Mutating a nanobody against a DUF952 protein

A loop tyrosine, its ring approached by two of the nanobody's binding loops, is the landmark of this site on a DUF952 domain-containing protein from Alphaproteobacteria. Every structure and effect described here comes from comparing computational models, not from measurement.

Target: MRTIYKICDAAAWRDAERAAVYRGSADDARDGFIHFSTAPQLAGTLARHYAGKADLKLIAVDAAALGDRLRWEPSRGGELFPHLYGELPISAVTGVHDLATRPDGSHLVPELAP

Starting nanobody: QVQLVESGGGLVQAGGSLRLSCGASGTTSNIRRMGWYRQASGKQRELVASITRSGNAYYADSVKGRFTISRDNAKNTVYLQMNSLKPEDTAVYYCKATWATVSTAADYWGQGTQVTVSS

This is the structural model for those sequences.
């Protein structure tokens, strides 16, 4: 099945693990859904929204576990992105990775399954 | 459940303008993304524009620069300002709302409003 990815602050992820559910970032709450990326979309998401930010986690999620609440919707450039309506149960998570930063502020993305 | 009611359609000359409105009623606190779709005769329904609760908008390439989507969250209403209308914009326009709880999601559609652009 297809893996999708959430980038979030390490502190927010620790809170989610304690609560057994991730409810999204402040931006997700304002938009009304949790933003995800596919593996090919991660570089663009990191460069556009997370440049220079440290202490990030990369959360791998099984898209099939999310069912009908996961929608593939176009954003500004017309490309479809995965959007989760509602909350992310921790049981849908298939992996958690640290995102290291380079000296220039870019991120080292681990090798990801398609 | 949610009901969506469109208004503002009609007949307009090419180059003219129309403003569509869609009001939502029911369990409106659960409405997330709203948008406009259109279906021309003999064609598939297509996304025209959508907007998040925070006001981030997407537009189909065919309408960029001519159409503007906006929403009033307090009134649970979404608008489509259509300027520089072309005959190719002739279609039935449908309002859509994505509705969600923490664990479920559903789509609701309006009945549609006809827009006809004469040359």

Numbering is sequential along each chain, with no antibody scheme. That tyrosine, target Y85, meets binder R32 and R33 in CDR1 and T98 and A100 in CDR3. CDR2 covers the target's helical A29–D31 stretch and reaches P74, while CDR3 extends to target R69, R71 and E87. All mutations are in the binder, and each variant is built on and compared with the working design, the best so far.

1. R32S+T98W+A106M is likely a major setback. R32 had hydrogen-bonded to the backbone of target G32, both R32 and T98 lay against target Y85, and A106 grazed target R71. The variant cannot be placed reliably, so lost reach at 32 and crowding at 98 are only guesses.

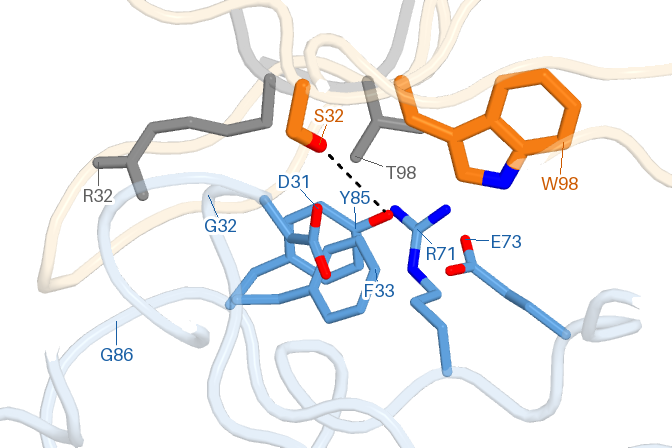
R32S and T98W near target G32 and Y85, with old side chains gray, new ones orange and target residues blue. Throughout, dashed lines are the polar contacts of just the one model drawn; the text goes by what most predictions agree on, which may be fewer bonds.

2. S54K+A105G is predicted to produce much looser binding. S54 in CDR2 had hydrogen-bonded to target D31 and the R30 backbone, and A105 rested on target R69. No dependable pose emerges. Lysine might seem a partner for aspartate, but it may be too long to replace a close-set hydroxyl.

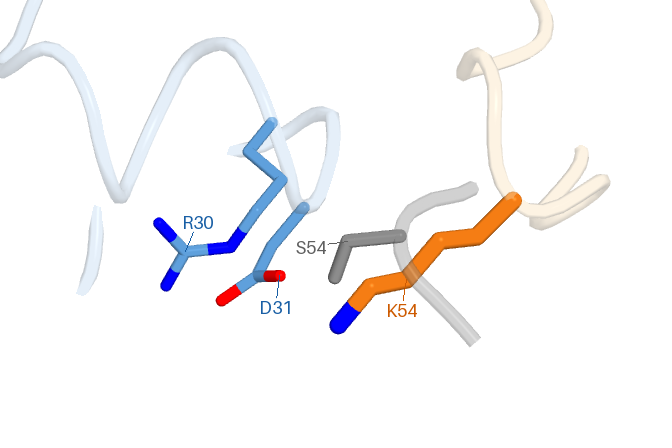
S54K beside target R30 and D31.

3. The R32K+R53I variant is thought to be better able to bind. K32 stays against target G32 and Y85 without arginine's hydrogen bond. I53 trades backbone hydrogen bonds with target A29 and D31 for packing against D31 and G32, and S54 loses its backbone bond to target R30. Nonpolar cover may outweigh those bonds, though neither mutation is isolated. This becomes the working design.

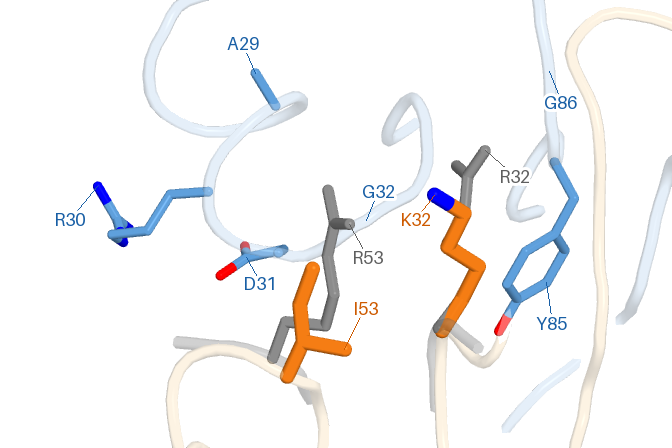
R53I and R32K with target A29, D31, G32 and Y85.

4. S54I+A100I+S103N is expected to hinder binding severely. Before, S54 bonded to target D31, A100 touched target Y85, and the S103 backbone bonded to target R69. Three small side chains grow at once, possibly beyond the space available, and the model finds no convincing arrangement.

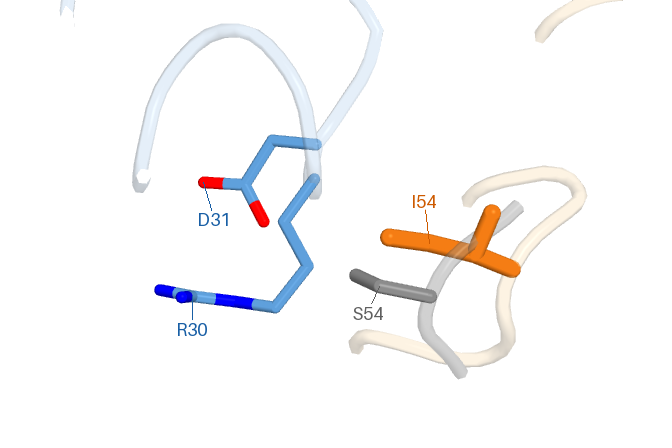
S54I beside target R30 and D31.

5. With S54T+D107F, the binder is modelled to bind far more weakly. Threonine keeps a hydroxyl that could serve target D31, but adds a methyl, while phenylalanine cannot make D107's salt bridge to target R71. The placement is too uncertain to say which matters.

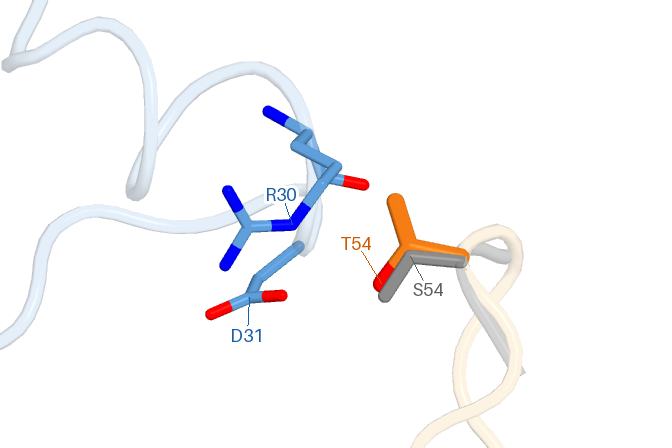
S54T, laid onto the earlier design's pose, near target R30 and D31.

6. A100W+V102K+S103Y is likely a large step backward. This part of CDR3 had approached target Y85, R69 and E87 closely, with main-chain hydrogen bonds from 102 and 103. Three bulky replacements may prevent that approach, though there is no trustworthy complex to inspect.

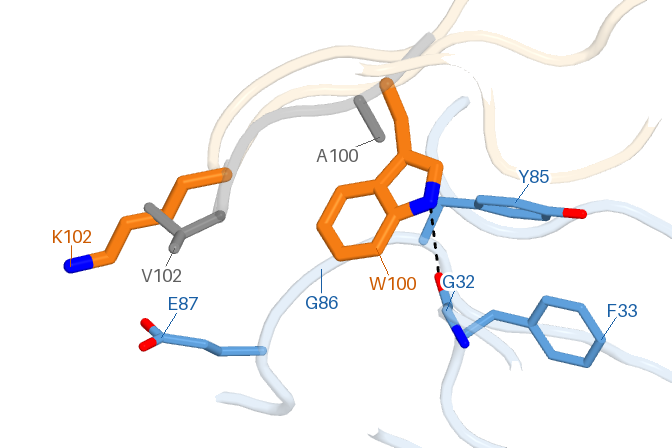
V102K and A100W near target Y85, G86 and E87.

7. T98I+A105I is predicted to produce tighter binding. I98 keeps threonine's contact with target Y85. Where A105 reached only target R69, I105 spans D68, R69, R71 and Y85. Aromatic rings and the aliphatic stems of charged residues both offer nonpolar surface, which plausibly explains the pair's gain. Both mutations join the working design.

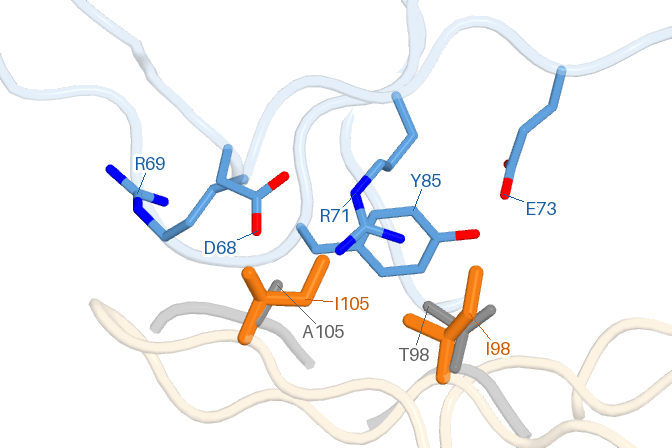
A105I and T98I among target D68, R69, R71 and Y85.

8. T52P+I53F+I98T is thought to leave the binder much less able to bind. P52 still meets target F33, and T98 still meets Y85, but F53 merely brushes target D31 where isoleucine covered R30 through G32. Binder Y58 gains target G78, and S103 loses its bond to target R69. Proline's rigidity or the ring's shape may be shifting the fit.

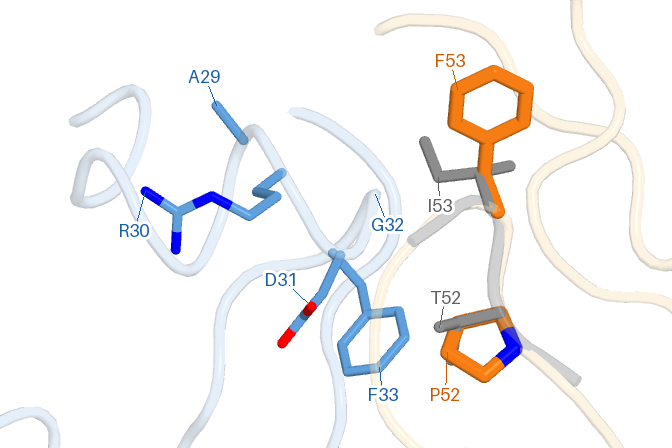
I53F and T52P against target A29 through F33.

9. Y58L+A100L is expected to hinder binding badly. Y58 had lain against target P74, a favorable ring-on-proline pairing, and A100 against target Y85. Leucine removes the ring at one position and adds bulk at the other, but the pose is unresolved and neither can be blamed separately.

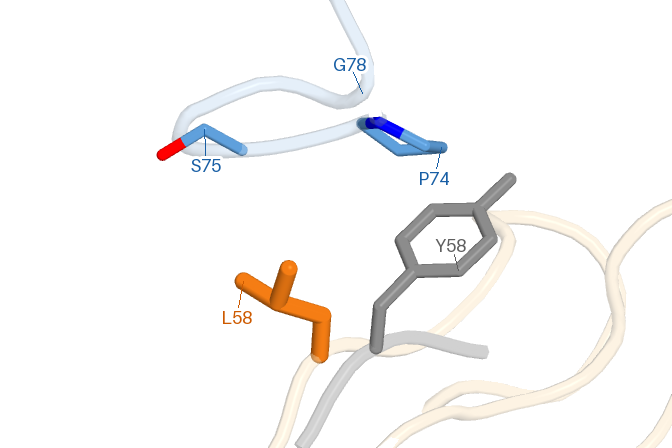
Y58L near target P74, S75 and G78.

10. With R33I+A57G, predicted binding is far weaker. R33 had touched target F33, formed a salt bridge with E73 and hydrogen-bonded to Y85; isoleucine, with neither charge nor donor, scarcely reaches the last two. G57 gives up a marginal contact with target R76. Binder I53 also slips off target G32, and S103 loses target R69. The missing polar network is the likelier cause.

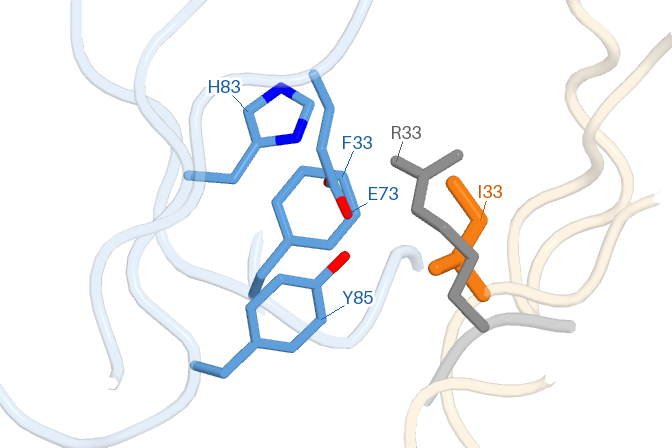
R33I facing target F33, E73 and Y85.

11. R33K+I98V+V102I is likely a serious setback. K33 keeps the salt bridge to target E73 but not the hydrogen bond to Y85, which V98 still touches. I102 stays against target E87 but loses its backbone bonds to R69 and E87, and S103 loses its own to R69. These conservative swaps apparently preserve general chemistry without preserving geometry.

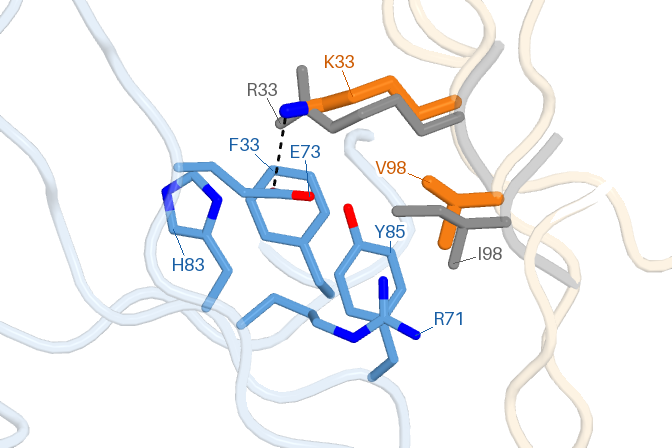
R33K and I98V with target F33, E73 and Y85.

12. Y58L+S103E is modelled to produce much looser binding. L58 retains target P74 and adds S75. Glutamate might be expected to pair with target R69, yet E103 hardly contacts it. The backbone bond at 103 disappears, along with both from V102, suggesting that CDR3 is unseated.

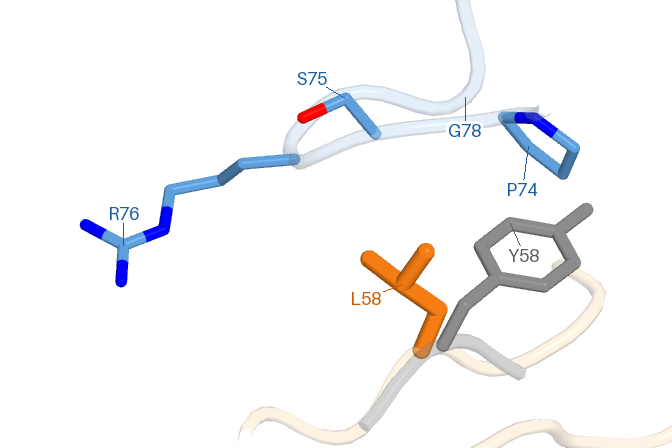
Y58L with target P74, S75 and R76.

13. S54M+Y58L is thought to leave the binder far less able to bind. L58 again meets target P74 and S75. M54 still leans on target R30 but cannot supply serine's hydrogen bond to D31, and binder I53 loses target G32. Y58L has now fared poorly with three different partners, which casts suspicion on it without isolating it.

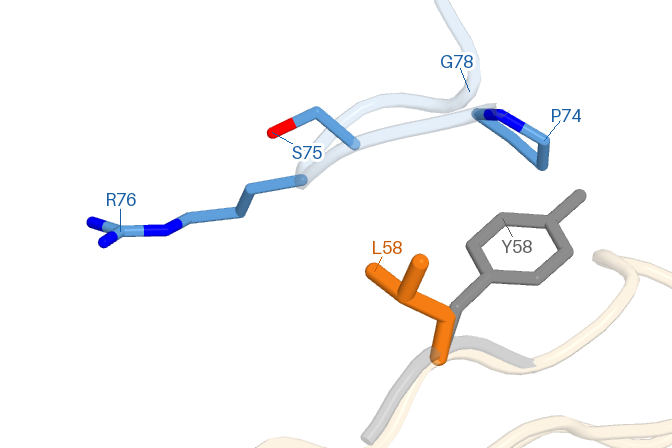
Y58L alongside target P74, S75 and G78.

14. R33A+A100Y+T101R is expected to hinder binding greatly. Alanine removes the group that bonded to target E73 and Y85. Meanwhile, large side chains replace A100, next to target Y85, and T101, which only skimmed Y85 and G86. The model settles on no credible complex to separate these effects.

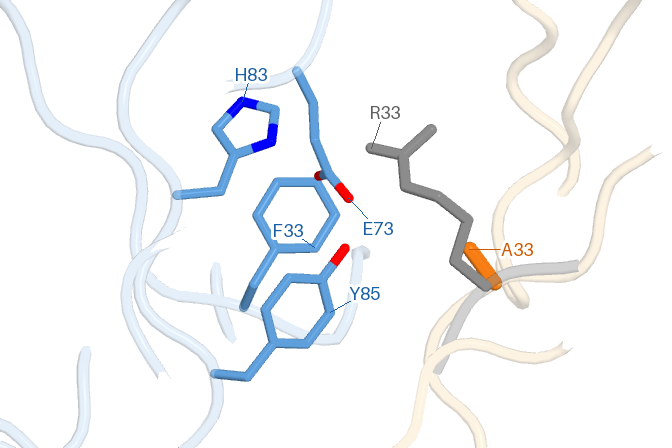
R33A, laid onto the earlier design's pose, near target F33, E73 and Y85.

15. With K32R+I53R+V102A, the binder is predicted to bind about as strongly as the working design. R32 regains its hydrogen bond to target G32, while R53 makes only glancing contact with target R30 through G32. A102 keeps all of valine's interactions with target R69 and E87, as suits a position working largely through its backbone. Gains and losses may cancel; the working design stays.

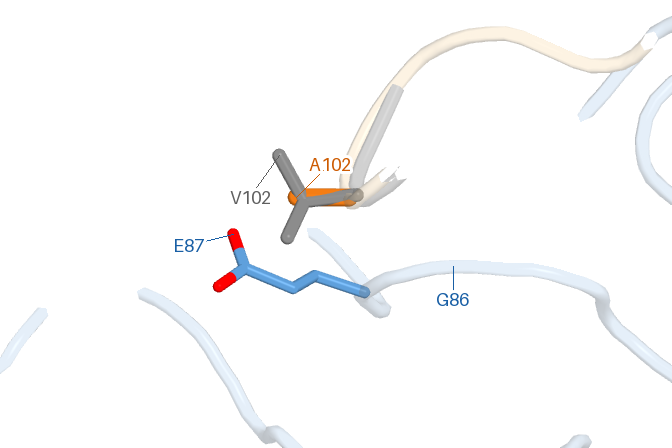
V102A beside target G86 and E87.

16. T52I+A57T+V102T is likely an improvement. I52 touches target D31 as well as F33, and T102 preserves the bonds to target R69 and E87. T57 has no persistent target contact, where alanine grazed R76. Binder S54 recovers its backbone bond to target R30, although R33 leaves target F33. A snugger CDR2 is a reasonable inference, and all three mutations are carried forward.

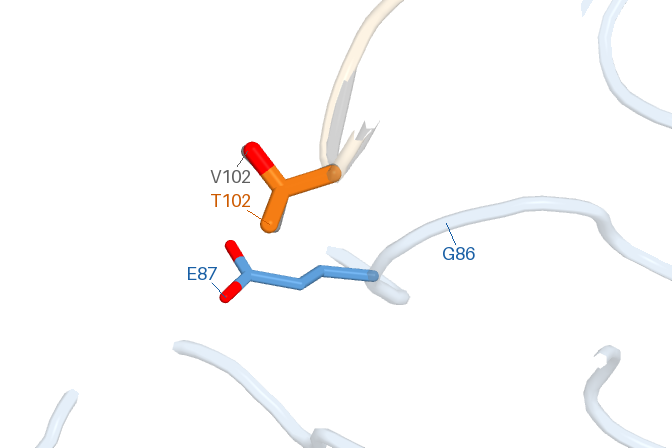
V102T beside target G86 and E87.

17. I52L+T104I is predicted to produce looser binding. L52 contacts target D31 and F33 as isoleucine did, and position 104 remains at the fringe of target R69. However, binder I53 loses target G32 and S54 loses its backbone bond to target R30. Leucine's different branching may nudge CDR2 out of place, though T104I could contribute.

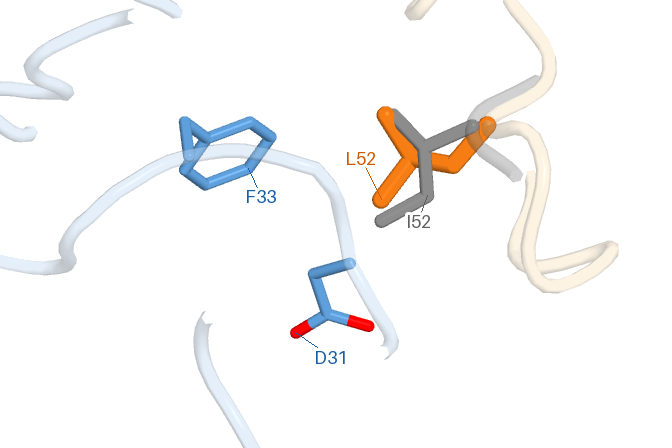
I52L against target D31 and F33.

The best design overall is variant 16, carrying R32K+T52I+R53I+A57T+T98I+V102T+A105I. Its modelled interface is confident, and it is predicted to bind far better than the start.

Final nanobody: QVQLVESGGGLVQAGGSLRLSCGASGTTSNIKRMGWYRQASGKQRELVASIIISGNTYYADSVKGRFTISRDNAKNTVYLQMNSLKPEDTAVYYCKAIWATTSTIADYWGQGTQVTVSS

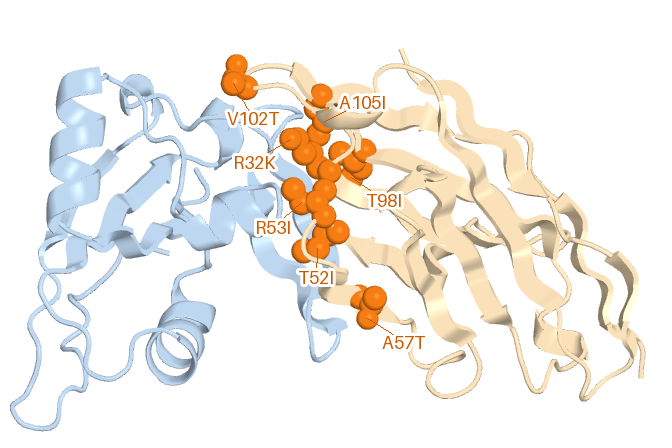
The final complex, with the target pale blue, the binder pale orange and side chains that differ from the start as orange spheres.

For this target, the predictions favor moderate nonpolar bulk around a preserved set of polar contacts, bearing in mind that mutations were always tested in groups. Isoleucines at binder 52 and 53 suit target R30 through F33, and isoleucines at 98 and 105 suit Y85 and the D68–R71 patch. Binder 32 accepts lysine or arginine beside target Y85. The favored polar residues are binder R33 for target E73 and Y85, S54 for target R30 and D31, and D107 for target R71, which also has the like-charged binder K96 close by. Binder L47 and Y58 cover target P74.

In CDR3, the models favor alanine at 100, a compact threonine, valine or alanine at 102, and serine at 103, letting the backbone reach target R69 and E87. They argue against enlarging binder 54, 100 or 103, replacing R33 even with lysine, and trading the Y58 ring for leucine.